The target was an N-acetyltransferase from Alteribacter, possibly a single domain of it.

Target sequence: MYKKNLEKLEHLKAALENNRYYQQPVIHHTAKKEPVLLSVFTSSHSTVFYLFTLTGKDYYQRHQMTVRIRGNTLYIIKMEFLNDDQYRKGYGCLLLEIAEEYAREYEIKKIVSHFSSEDIHNYNRNVAFYKKNDFSVYGLEAVKKIKIHKGNGSAEVKNPASVSMMEESKEIKEVPAD

Starting binder sequence: MTEDELYDKHLVEPANYMADAIMAGKSETLTAEEILERHLEEVKASGKLTDDEIEFLEEIIDDL

All structures and binding effects were computed, not measured.

## Step 1: position 4

Against the baseline (the best design so far), replacing the binder's aspartate 4 with lysine was predicted to leave a far poorer binder. Asp4, in helix 1, had hydrogen-bonded to the target's His45 and formed a salt bridge with its Arg68. The variant had no reliable placement, probably because a positive charge now faced the arginine.

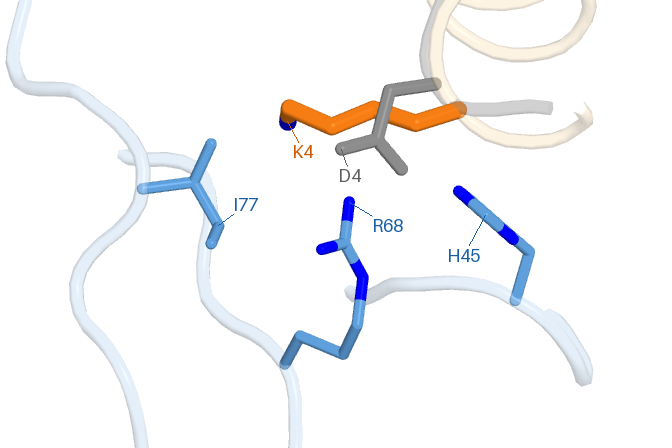
Aspartate 4 to lysine, overlaid on the earlier pose near target His45 and Arg68, with the old side chain gray, the new one orange and target residues blue. Here and below, any dashes link polar atoms that lie close in one sampled model; the text goes by what most predictions agree on, which may be fewer bonds.

## Step 2: position 23

Changing methionine 23 to glutamine sharply lowered predicted affinity. This helix 1 methionine had rested against the target's Leu12, Phe52 and Tyr60, and without it no dependable binding arrangement emerged. A polar amide presumably suited that hydrophobic patch poorly.

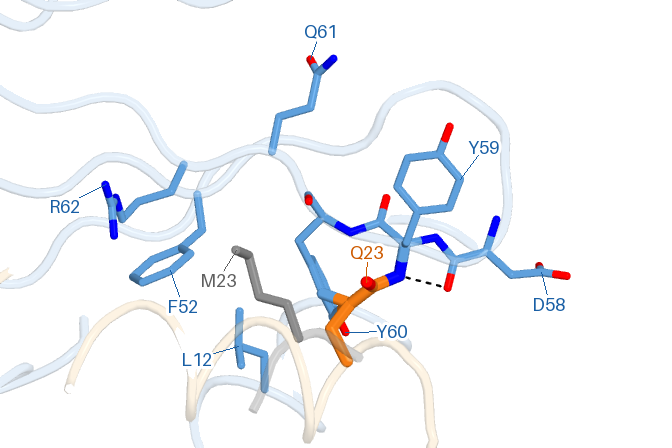
Methionine 23 to glutamine, near target Leu12, Phe52 and Tyr60.

## Step 3: position 63

For aspartate 63 to glutamate, predicted binding was up. Asp63, in helix 3, had only grazed the target's Ser44. Glu63 packed against that serine and hydrogen-bonded to both its side chain and backbone, although the binder's Tyr7 lost a hydrogen bond to target Ser43. The extra methylene apparently supplied the reach, and Glu63 joined the baseline.

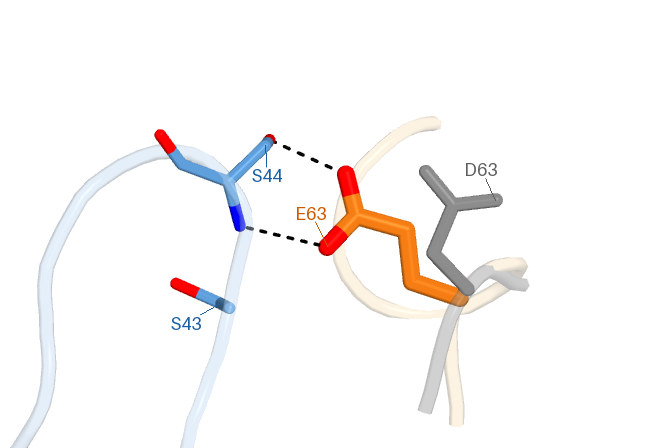
Aspartate 63 to glutamate, beside target Ser43 and Ser44.

## Step 4: position 7

Modelling tyrosine 7 to glutamate suggested poorer binding. Tyr7, in helix 1, had lain against the target's His45 and Ser46 and hydrogen-bonded to the Ser46 backbone. Glu7 formed hydrogen bonds along the target loop from Ser43 to Ser46, while the binder's Glu63 lost part of its hold on Ser44. The new bonds seemingly did not repay the loss of a ring and the cost of stripping water from a charge.

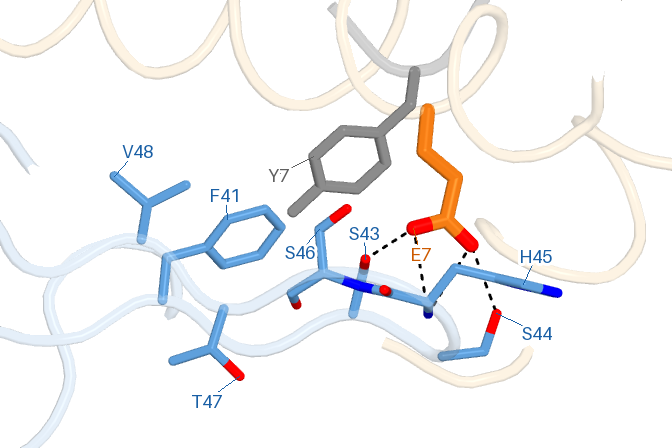
Tyrosine 7 to glutamate, beside target Ser43, Ser44, His45 and Ser46.

## Step 5: position 7

Tyrosine 7 to proline was predicted to leave a much poorer binder than the baseline. The variant could not be placed with confidence. Proline removed the ring that had met the target's His45 and Ser46 and, lacking a backbone amide hydrogen, may also have distorted helix 1.

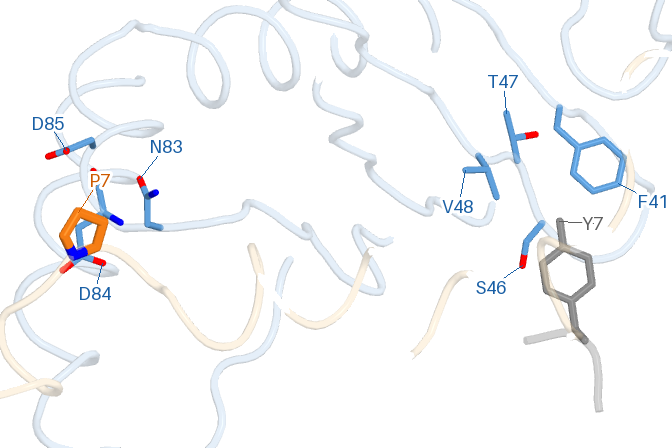
Tyrosine 7 to proline, overlaid on the earlier pose near target Phe41, Ser46 and Val48.

## Step 6: position 32

When alanine 32 became proline, computed affinity fell. Ala32, early in helix 2, had touched the target's Tyr21; Pro32 kept that contact and added Asn19. The contacts did not explain the decline, though proline's rigid backbone may have contributed.

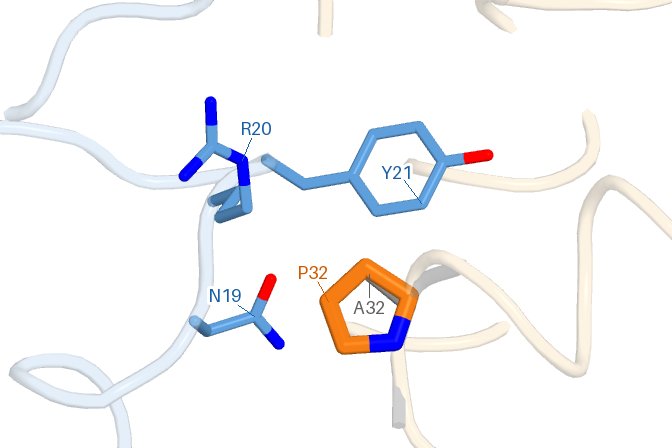
Alanine 32 to proline, near target Asn19 and Tyr21.

## Step 7: position 38

The prediction for arginine 38 to glutamine was that binding went up. Neither side chain at this helix 2 position made lasting contact with the target, so any benefit was presumably indirect, perhaps through the binder's charge or fold. Gln38 was carried forward.

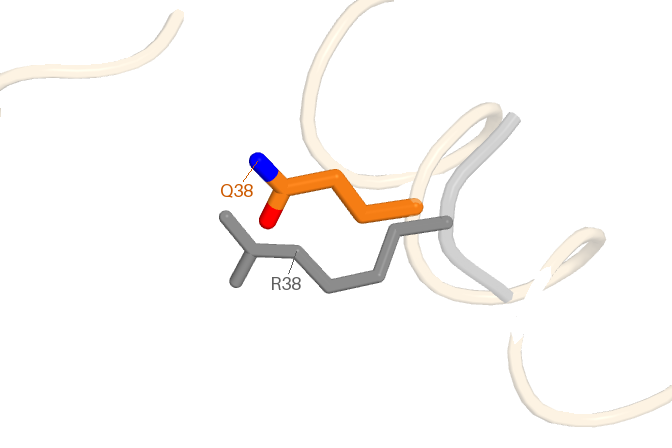
Arginine 38 to glutamine, with no target residue close enough to show.

## Step 8: position 26

Calculations on lysine 26 to glutamate suggested weaker binding. This binder loop position engaged the target neither before nor after. Elsewhere, Tyr7 lost its packing against target Phe41 and Val48, and target Tyr21 traded contact with the binder's Ala15 for Glu33. How the charge reversal might have caused these shifts was unclear.

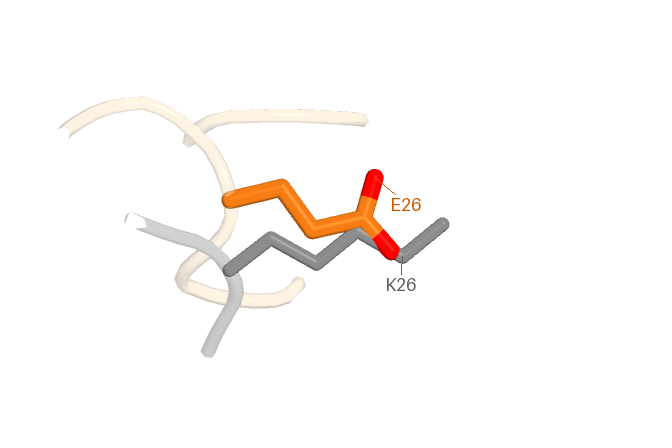
Lysine 26 to glutamate, with no target residue nearby.

## Step 9: position 33

Relative to the baseline, glutamate 33 to aspartate gave a poorer predicted binder. Glu33, in helix 2, had lain along the target's Arg20 and hydrogen-bonded to its backbone. Asp33 exchanged both interactions for a salt bridge with Arg20. The longer side chain's fit appeared to matter more than charge pairing alone.

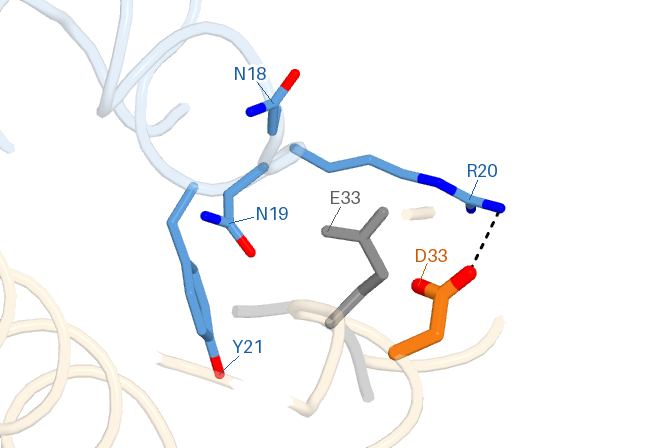
Glutamate 33 to aspartate, beside target Arg20.

## Step 10: position 11

With leucine 11 changed to phenylalanine, predicted affinity dropped steeply. Leu11, in helix 1, had no persistent target contact in this baseline, and Phe11 only brushed the target's Tyr21 and Phe41. Meanwhile, the binder's Tyr7 lost contact with Val48, and its Glu33 lost the bond to the Arg20 backbone. The bulkier ring may have disturbed the surrounding fit.

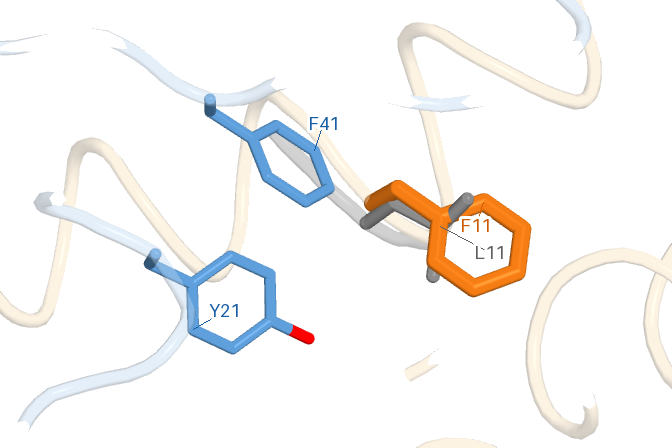
Leucine 11 to phenylalanine, near target Tyr21 and Phe41.

## Step 11: position 18

For methionine 18 to threonine, computed binding was down. Both side chains packed against the target's Tyr22, but the binder's Glu33 again lost its hydrogen bond to the Arg20 backbone. Threonine, shorter and branched near the backbone, may have supported helix 1 less well.

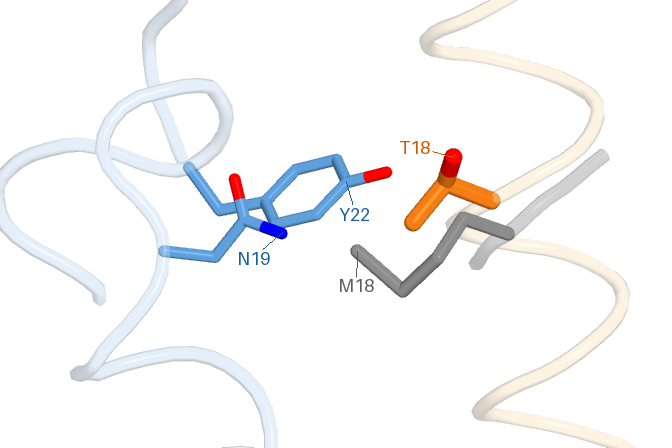
Methionine 18 to threonine, near target Asn19 and Tyr22.

## Step 12: position 56

Modelling phenylalanine 56 to methionine suggested essentially unchanged binding. Phe56, in helix 3, had leaned on the target's His45, whereas Met56 made no sustained contact. The binder's Asp8 took over the salt bridge to target Arg68 from Asp4 and gained a hydrogen bond to Ser46, which may have offset the losses. The baseline kept Phe56.

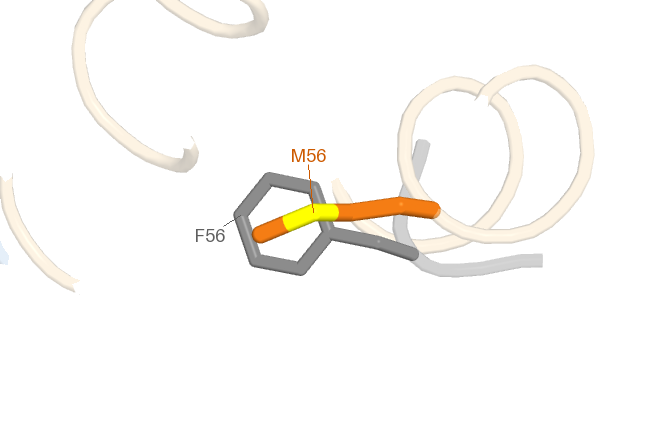
Phenylalanine 56 to methionine, with the old binder overlaid on the new pose and no target residue nearby.

## Step 13: position 63

Against the baseline, returning glutamate 63 to aspartate was predicted to leave a poorer binder. The hydrogen bonds to the target's Ser44 and the packing against Ser43 disappeared, and the binder's Leu64 lost its backbone bond to Arg20. This mirrored step 3 and supported the inference that length mattered here.

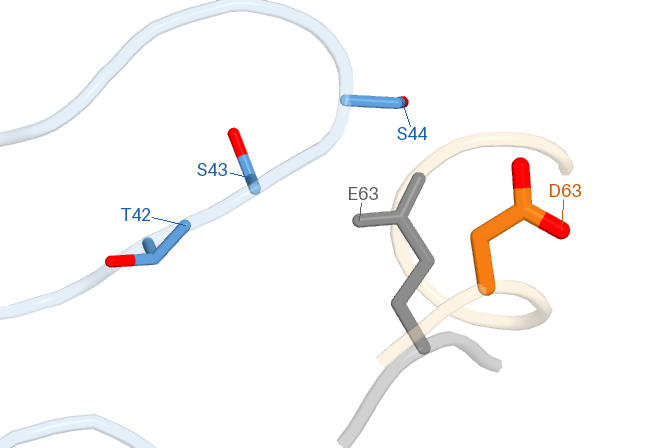
Glutamate 63 to aspartate, beside target Ser43 and Ser44.

## Step 14: position 7

When tyrosine 7 became phenylalanine, predicted affinity rose. By now Tyr7 packed against the target's Phe41, His45, Ser46 and Val48. Phe7 kept all of this, giving up the hydrogen bond to the Ser46 backbone, while the binder's Asp20 gained a hydrogen bond and packing with target Tyr60. Together with the glutamate and proline results, this implied that the site favored an aromatic ring and did not need the hydroxyl. Phe7 entered the baseline.

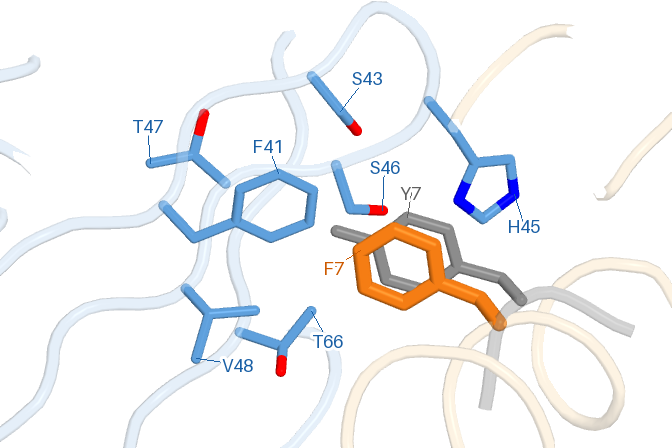
Tyrosine 7 to phenylalanine, among target Phe41, His45, Ser46 and Val48.

## Step 15: position 14

The prediction for proline 14 to phenylalanine put binding far down. Neither residue held a contact with the target, but the binder shifted position. Its Phe7 left target Phe41, and its Asp4 lost the bonds to His45 and Arg68, with Asp8 taking up the arginine. Pro14 may have shaped helix 1 to fit, or the new ring may simply have been too bulky.

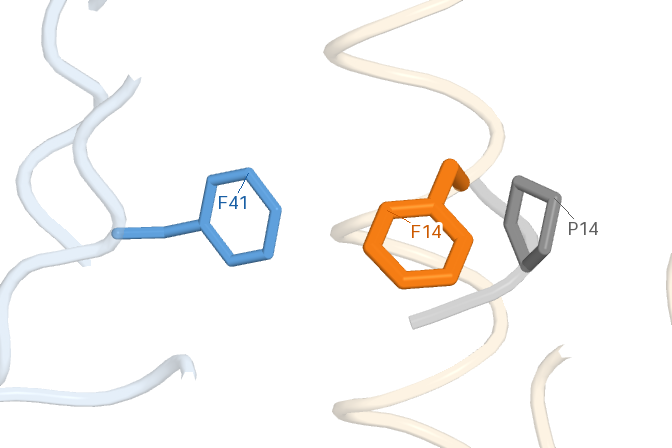
Proline 14 to phenylalanine, near target Phe41.

## Step 16: position 20

Calculations on aspartate 20 to serine suggested much poorer binding. Asp20, in helix 1, had formed a salt bridge with the target's Arg62 and both packed against and hydrogen-bonded to Tyr60. Ser20 scarcely reached Arg62, and probably lacked both the charge and the length for this site.

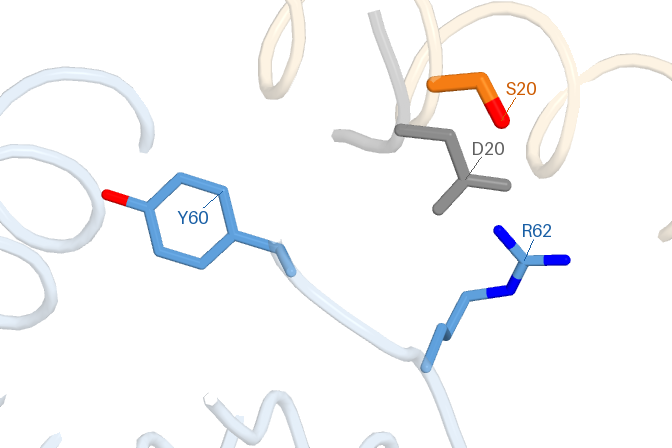
Aspartate 20 to serine, beside target Tyr60 and Arg62.

## Step 17: position 36

Leucine 36 to lysine was predicted to leave a far poorer binder than the baseline. Leu36, in helix 2, had packed against the target's Tyr21, and the variant yielded no trustworthy complex. A charge was probably costly beside that ring and may also have loosened the binder's own packing.

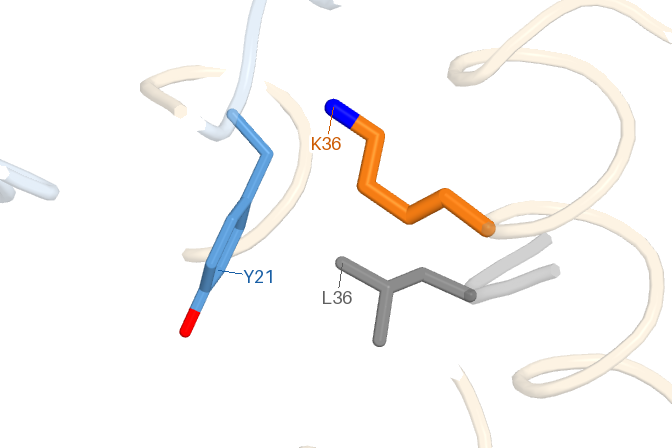
Leucine 36 to lysine, overlaid on the earlier pose near target Tyr21.

## What the target favored

The best design came from step 14 and carried aspartate 63 to glutamate, arginine 38 to glutamine and tyrosine 7 to phenylalanine. It was predicted to bind far better than the starting design, with a confidently modelled interface.

Final binder sequence: MTEDELFDKHLVEPANYMADAIMAGKSETLTAEEILEQHLEEVKASGKLTDDEIEFLEEIIDEL

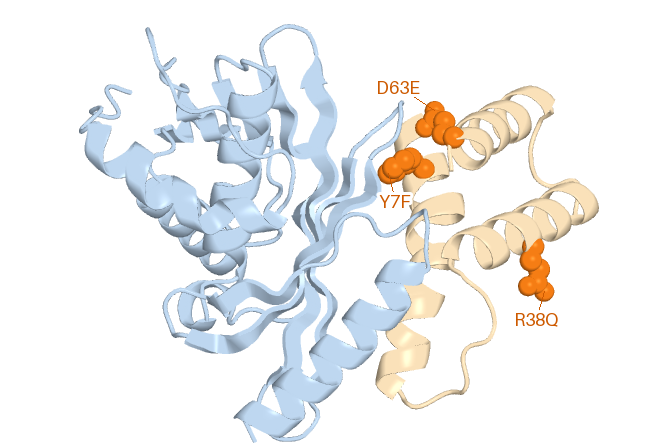
The final complex, with the target pale blue, the binder pale orange and side chains that differ from the start as orange spheres.

The predictions favored nonpolar side chains at three binder positions: Phe7 against the target's Phe41, His45, Ser46 and Val48; Met23 against its Leu12, Leu54 and Tyr60; and Leu36 against its Tyr21. They also favored acids of suitable length: Asp4 for target His45 and Arg68, Asp20 for Tyr60 and Arg62, Glu33 for Arg20, and Glu63 for Ser44. Gln38 was preferred to arginine for no evident interface reason, and position 56 tolerated methionine. The binder's Asp8 and Asn16 made polar contacts but were never varied.

The predictions argued against polar or charged groups at the three nonpolar positions, a positive charge at 4, and shorter side chains at 18, 20, 33 or 63. They also disfavored proline at 7 or 32, phenylalanine at 11 or 14, and glutamate at 26.